# Tuning an antibody Fv against a TusA family sulfurtransferase

Our target is a bacterial sulfurtransferase of the TusA family. The site we are looking at spans a short strand, the loop after it and a neighbouring helical face. Our binder is an antibody Fv, with a heavy chain (HC) and a light chain (LC).

Target sequence: MDVKEDHLLDARGLKCPMPSVKTALALEQLESGGIVKVIIDDPVSRNDLPQWVKGNGHHVLGIEEKDDCVEVYVKKGGG

Starting Fv: VH: EVQLQQSGPELVKPGASVKVSCKASGYTFTYYPMYWVKQSHGKSLEWIGYIYTDTGGASYNQKFKGKATLTVDKSSSTAFMHLNSLTSEDSAVYYCAREGPGEGKLSQYWGQGTSVTVSS VL: DIVLTQSPASLAVSLGQRATISCKASQSVTRYFGIVINWYQQKPGQPPKLLIYANSYLASAIPARFSGSGSGTDFTLNIHPVQEEDAATYYCQQISPSQLTFGGGTKLEIK

Numbering is sequential along each chain. Binder residues carry HC or LC, and unprefixed residues belong to the target. Every structure and outcome here is computed, and none has been checked by experiment. We compare each candidate with the parent sequence, the best design so far.

## HC Y35F

We begin with HC Y35F, which is predicted to be harmless. The tyrosine in CDR-H1 hydrogen-bonds to K22, while phenylalanine, lacking the hydroxyl, only grazes it. That bond seems dispensable, perhaps because HC E99 already pairs with the lysine. We keep the parent sequence.

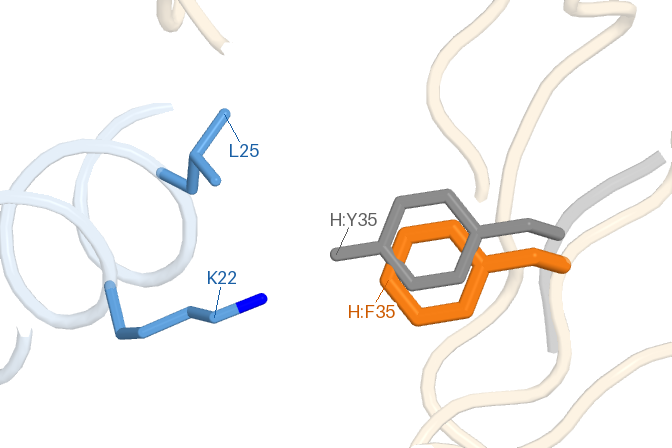
HC Y35F beside K22 and L25, with the old side chain gray, the new one orange and target residues blue. Throughout, dashed lines are the polar contacts of just the one model drawn; only those that persist from model to model count as bonds in the text.

## HC A58T

With HC A58T, predicted affinity stays about level. This CDR-H2 position hydrogen-bonds to Q29 through its backbone, which threonine does just as alanine does. The mutation is not retained.

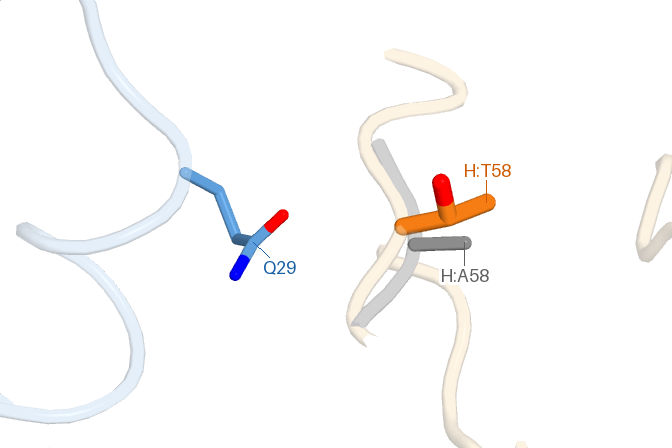
HC A58T next to Q29.

## HC Y32Q + HC D54N + HC P101E

HC Y32Q + HC D54N + HC P101E is predicted to impair binding. In CDR-H1, glutamine still touches D10 but loses the tyrosine's hydrogen bond. In CDR-H2, asparagine merely rests against L8, giving up the aspartate's bonds to H7 and the L8 backbone. The CDR-H3 glutamate gains a backbone bond with R12, which apparently cannot make up for the losses along the strand.

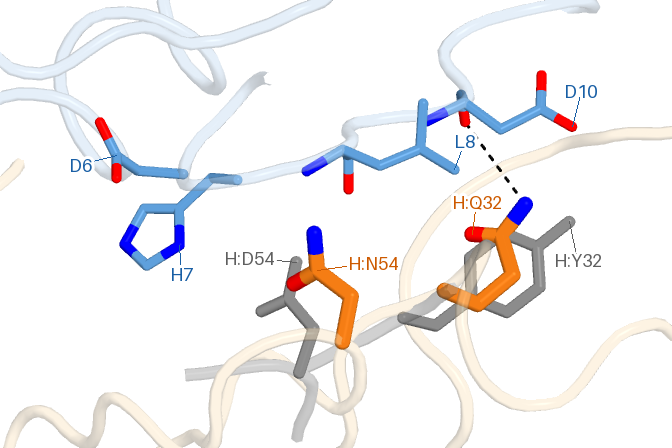
HC D54N and HC Y32Q with D6, H7, L8 and D10.

## HC Y52I + LC Y57D

Predicted affinity falls steeply for HC Y52I + LC Y57D. In the parent sequence, HC Y52 lies against H7, A26 and Q29 and hydrogen-bonds to the helix backbone, while LC Y57 in CDR-L2 leans on K15. The candidate cannot be placed reliably, so we have no new contacts to read, and either lost ring could be responsible.

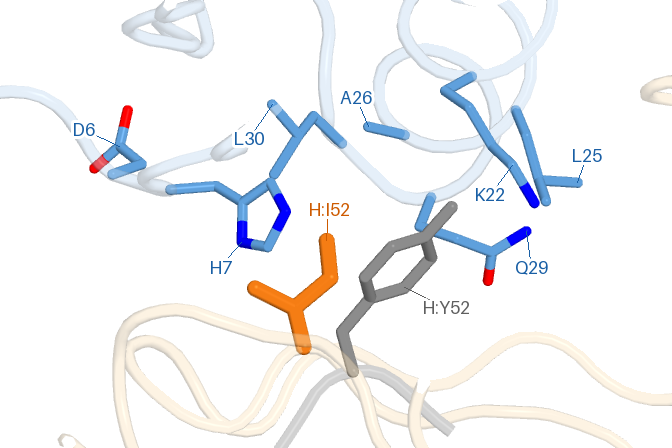
HC Y52I among target residues including H7, L25, A26 and Q29.

## HC T55I + HC L106Y

HC T55I + HC L106Y is predicted to improve binding. The CDR-H2 threonine only brushes D6 and H7, whereas isoleucine sits against H7. In CDR-H3, tyrosine takes over leucine's contact with L14. The larger side chains may bury more surface, though we cannot divide the credit. Both enter the parent sequence.

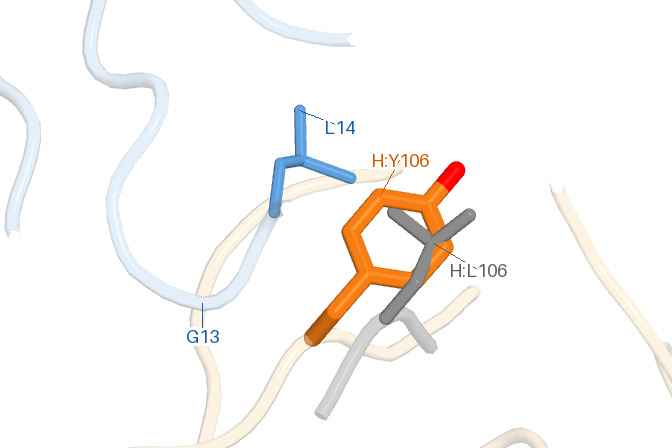
HC L106Y beside G13 and L14.

## HC Y31W + HC Y106P + LC Y32R

Next comes HC Y31W + HC Y106P + LC Y32R, predicted to be very damaging. Tryptophan keeps L8 and adds D10, and proline keeps L14 and adds G13. The conspicuous loss is in CDR-L1, where tyrosine lies against A24, W52 and N56 and arginine hardly reaches W52. That may be the cause, although proline could also strain CDR-H3.

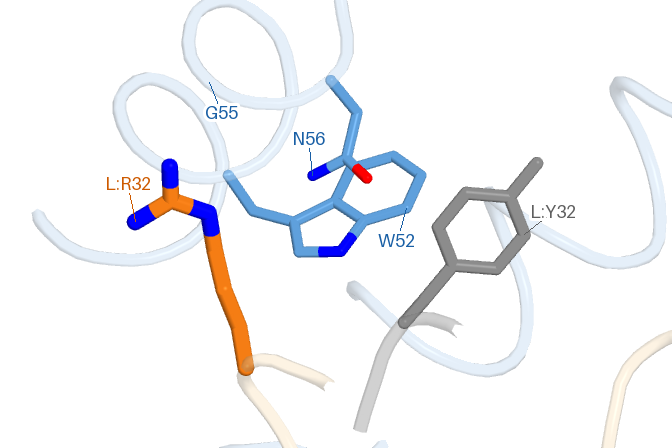
LC Y32R near W52, G55 and N56, with the old binder laid onto the new pose.

## HC S59P + HC K105E + LC V29T

Predicted affinity rises with HC S59P + HC K105E + LC V29T. Proline, in CDR-H2, turns a glancing contact with Q29 into a close one. The glutamate only skims G13, and LC position 29 has no lasting target contact either way. Nearby, LC F33 trades A24 for P17, and LC Y32 leaves N56. Proline offers the most visible explanation, but it is not isolated. We carry all three forward.

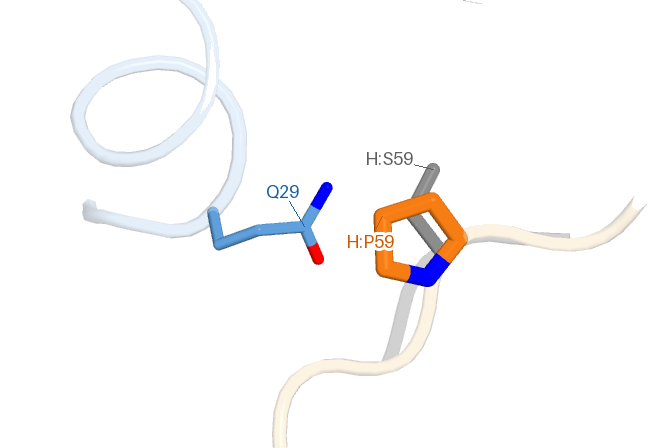
HC S59P against Q29.

## HC P101N + LC Y57Q

HC P101N + LC Y57Q is inferior by the score. The proline now touches both D10 and R12, and asparagine keeps only R12. Glutamine loosens the tyrosine's contact with K15 and drops its bond to the C16 backbone. LC Y53, a framework residue, also lets go of G13 and L14, so the hold on the whole loop appears to slacken.

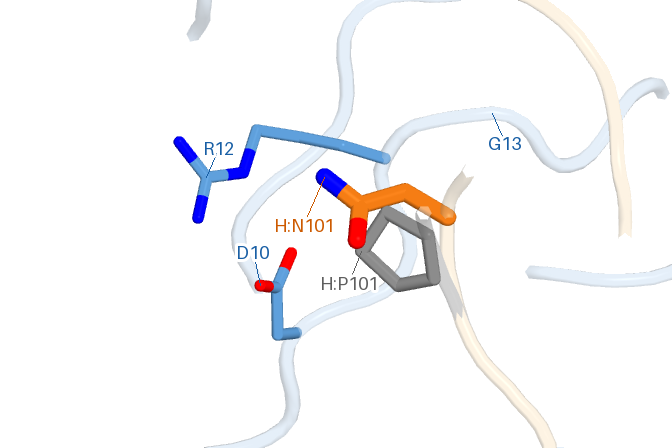
HC P101N with D10, R12 and G13.

## HC P59Y

On its own, HC P59Y is predicted to be severely harmful. Tyrosine meets Q29 just as proline does, so the contacts do not explain the drop. Its bulk, or the loss of proline's rigidity, might be at fault.

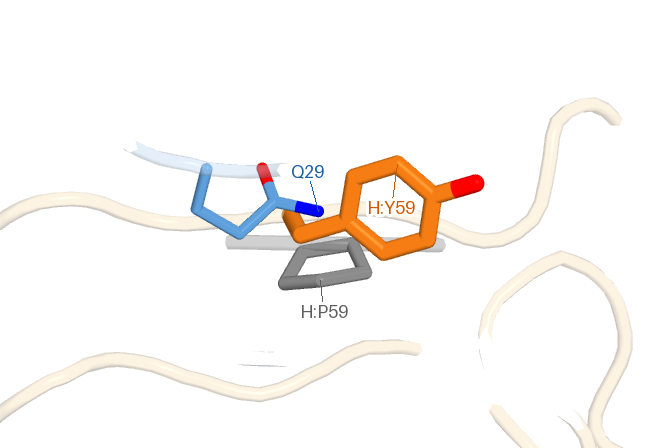
HC P59Y beside Q29.

## HC P101V + LC F33L

For HC P101V + LC F33L, predicted affinity falls. Valine keeps R12 but loses D10. Leucine reaches the same residues as the CDR-L1 phenylalanine, namely P17, S20, V21 and W52, yet LC Y32 slips off W52 and LC Y53 off L14. Preserving hydrophobicity may not be enough when the shape changes.

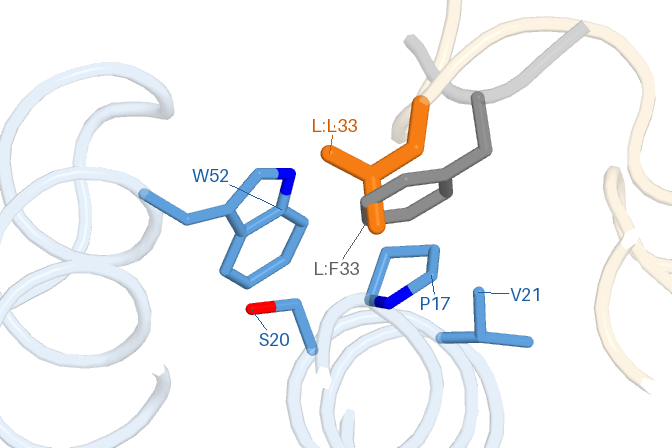
LC F33L among P17, S20, V21 and W52.

## HC Y31T + HC Y50K

HC Y31T + HC Y50K is predicted to be tolerated. Threonine makes only faint contact with L8, where the CDR-H1 tyrosine sits closely. Position 50 in CDR-H2 by now just grazes L25, with either side chain. Elsewhere, HC Y52 loses its bond to A26 and LC Y32 picks up E28. Neither replaced ring looks essential, but the parent sequence stands.

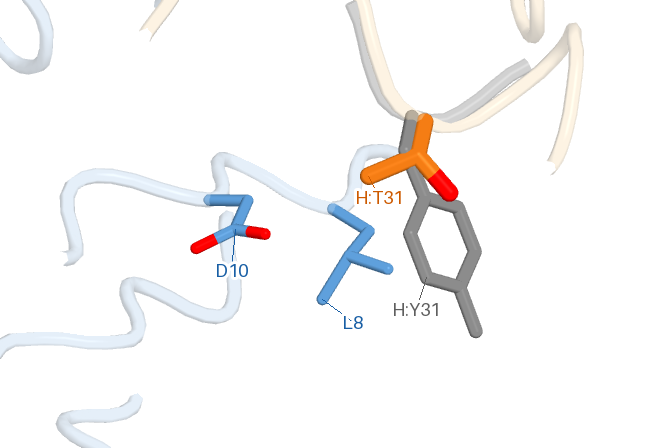
HC Y31T near L8 and D10.

## HC Y32F + HC I55T + LC I95V

HC Y32F + HC I55T + LC I95V is predicted to impair binding greatly. Phenylalanine stays against D10 but cannot hydrogen-bond to it, while the restored threonine still touches H7. In CDR-L3, the shorter valine draws back from M18. HC P101 also loses D10, and LC Y53 loses G13 and L14. Each mutation trims only a little, but their effects may add up.

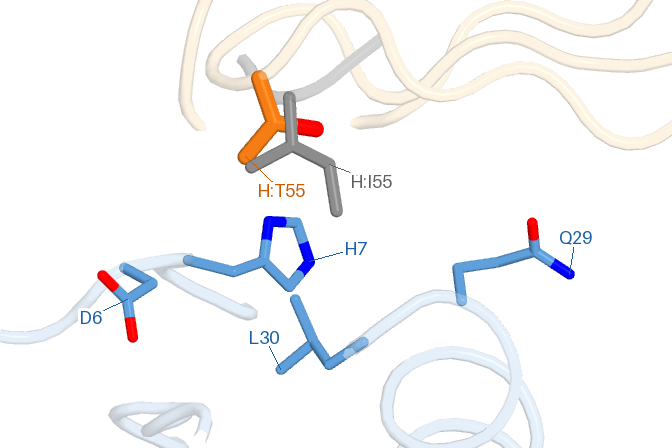
HC I55T with D6, H7, Q29 and L30.

## HC Y32H + LC F33K + LC Y57F

With HC Y32H + LC F33K + LC Y57F, predicted affinity drops sharply. Histidine loses the hydrogen bond to D10, and phenylalanine keeps K15 but loses the bond to the C16 backbone. Lysine abandons the largely nonpolar patch around V21 and W52 for a salt bridge with D48. A new charge pair evidently does not offset all this.

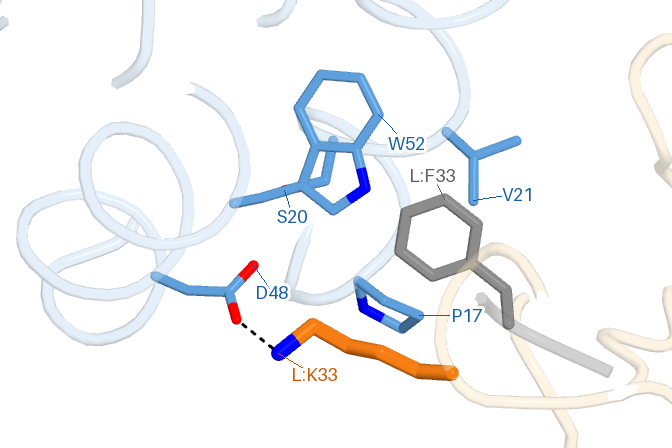
LC F33K with P17, S20, V21, D48 and W52.

## HC Y35T + HC D54E

HC Y35T + HC D54E is far inferior by the score, and no dependable pose emerges. In the parent sequence, HC Y35 only brushes K22, but its ring may support the surrounding loops. Glutamate keeps the charge of HC D54, yet may be too long for the bonds to H7 and L8. Both explanations are conjecture.

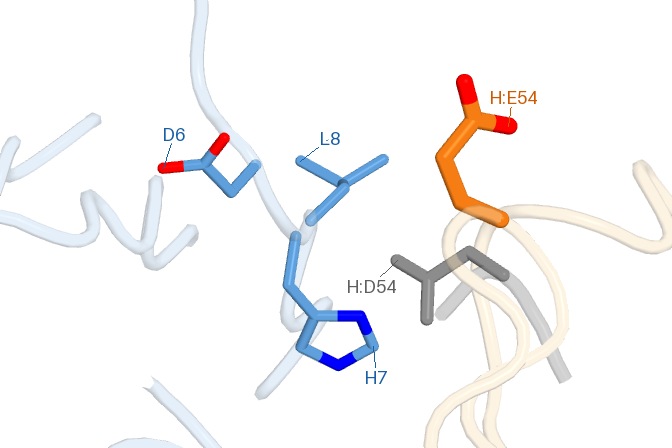
HC D54E near D6, H7 and L8.

## HC Y52R + LC Y32S

The pair HC Y52R + LC Y32S is predicted to be highly damaging. Arginine keeps H7 but loses the tyrosine's contacts with the helix, and HC I55 comes away from H7. Serine is left with no lasting contact where tyrosine meets W52. Two separate parts of the interface thus lose an aromatic ring at once.

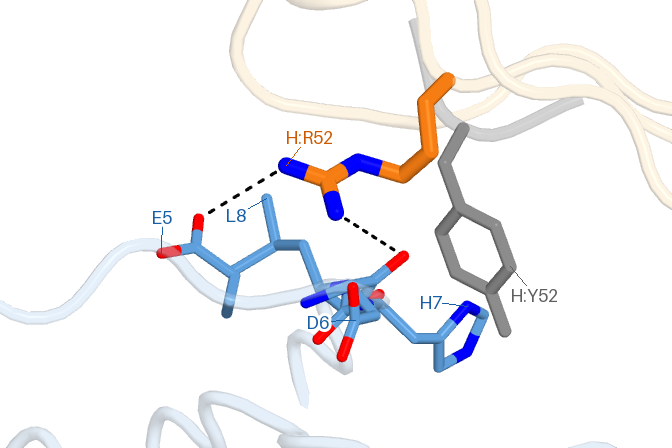
HC Y52R near E5, D6, H7 and L8, with the old binder laid onto the new pose.

## LC V36L

LC V36L is predicted to be advantageous. The CDR-L1 valine just reaches M18, while leucine extends toward P17 and V21 as well. These contacts remain light, but the longer side chain plausibly fills a nonpolar gap. Here the credit belongs to a single mutation, and it joins the parent sequence.

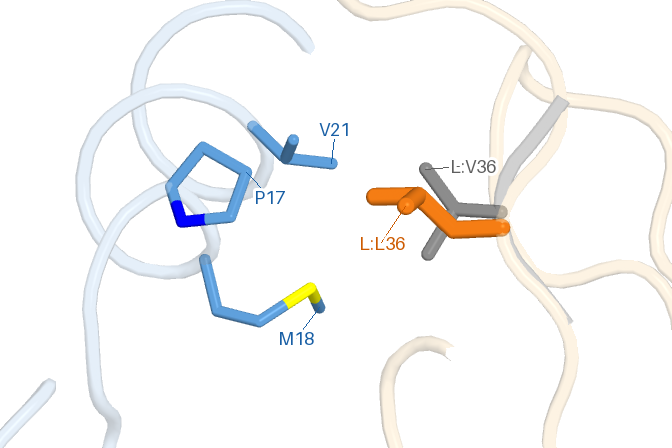
LC V36L facing P17, M18 and V21.

## HC S107K

HC S107K leaves predicted affinity essentially unchanged. Neither serine nor lysine engages the target consistently from this CDR-H3 position, and we keep the serine.

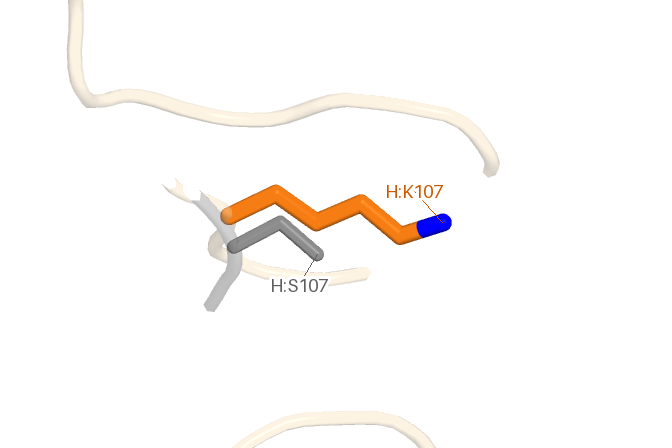
HC S107K, with no target residue close enough to be drawn.

## What this target wants

Our best design carries HC T55I + HC S59P + HC K105E + HC L106Y + LC V29T + LC V36L. It is predicted to bind far better than the starting Fv, with a confidently modelled interface.

Final Fv: VH: EVQLQQSGPELVKPGASVKVSCKASGYTFTYYPMYWVKQSHGKSLEWIGYIYTDIGGAPYNQKFKGKATLTVDKSSSTAFMHLNSLTSEDSAVYYCAREGPGEGEYSQYWGQGTSVTVSS VL: DIVLTQSPASLAVSLGQRATISCKASQSTTRYFGILINWYQQKPGQPPKLLIYANSYLASAIPARFSGSGSGTDFTLNIHPVQEEDAATYYCQQISPSQLTFGGGTKLEIK

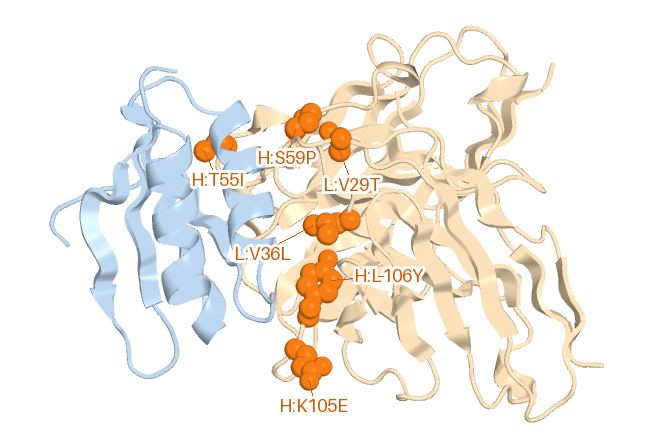
The final complex, with the target pale blue, the binder pale orange and side chains that differ from the start as orange spheres.

Most mutations come in groups, so much of our advice is inference. Along the strand, the predictions favor precise hydrogen bonding, from tyrosine at HC 32 to D10 and from aspartate at HC 54 to H7 and the L8 backbone. Isoleucine at HC 55 adds nonpolar contact beside them.

Over the loop, they favor proline at HC 101 and tyrosines at HC 106, LC 53 and LC 57, the last two bonding to the target backbone.

On the helical face, they favor the aromatic rings of HC Y52, LC Y32 and LC F33, a compact proline at HC 59, and ample aliphatic side chains near M18, with leucine at LC 36 and isoleucine at LC 95. Salt bridges from HC E99 to K22 and LC R31 to E28 are present in the final model, though neither position is varied.

HC 31, 50, 58 and 107 appear to allow some latitude, as does the hydroxyl of HC Y35. The predictions argue against putting tyrosine at HC 59, disturbing the hydrogen bonds to the strand, or swapping the aromatics at HC 52, LC 32 and LC 33 for smaller or charged side chains.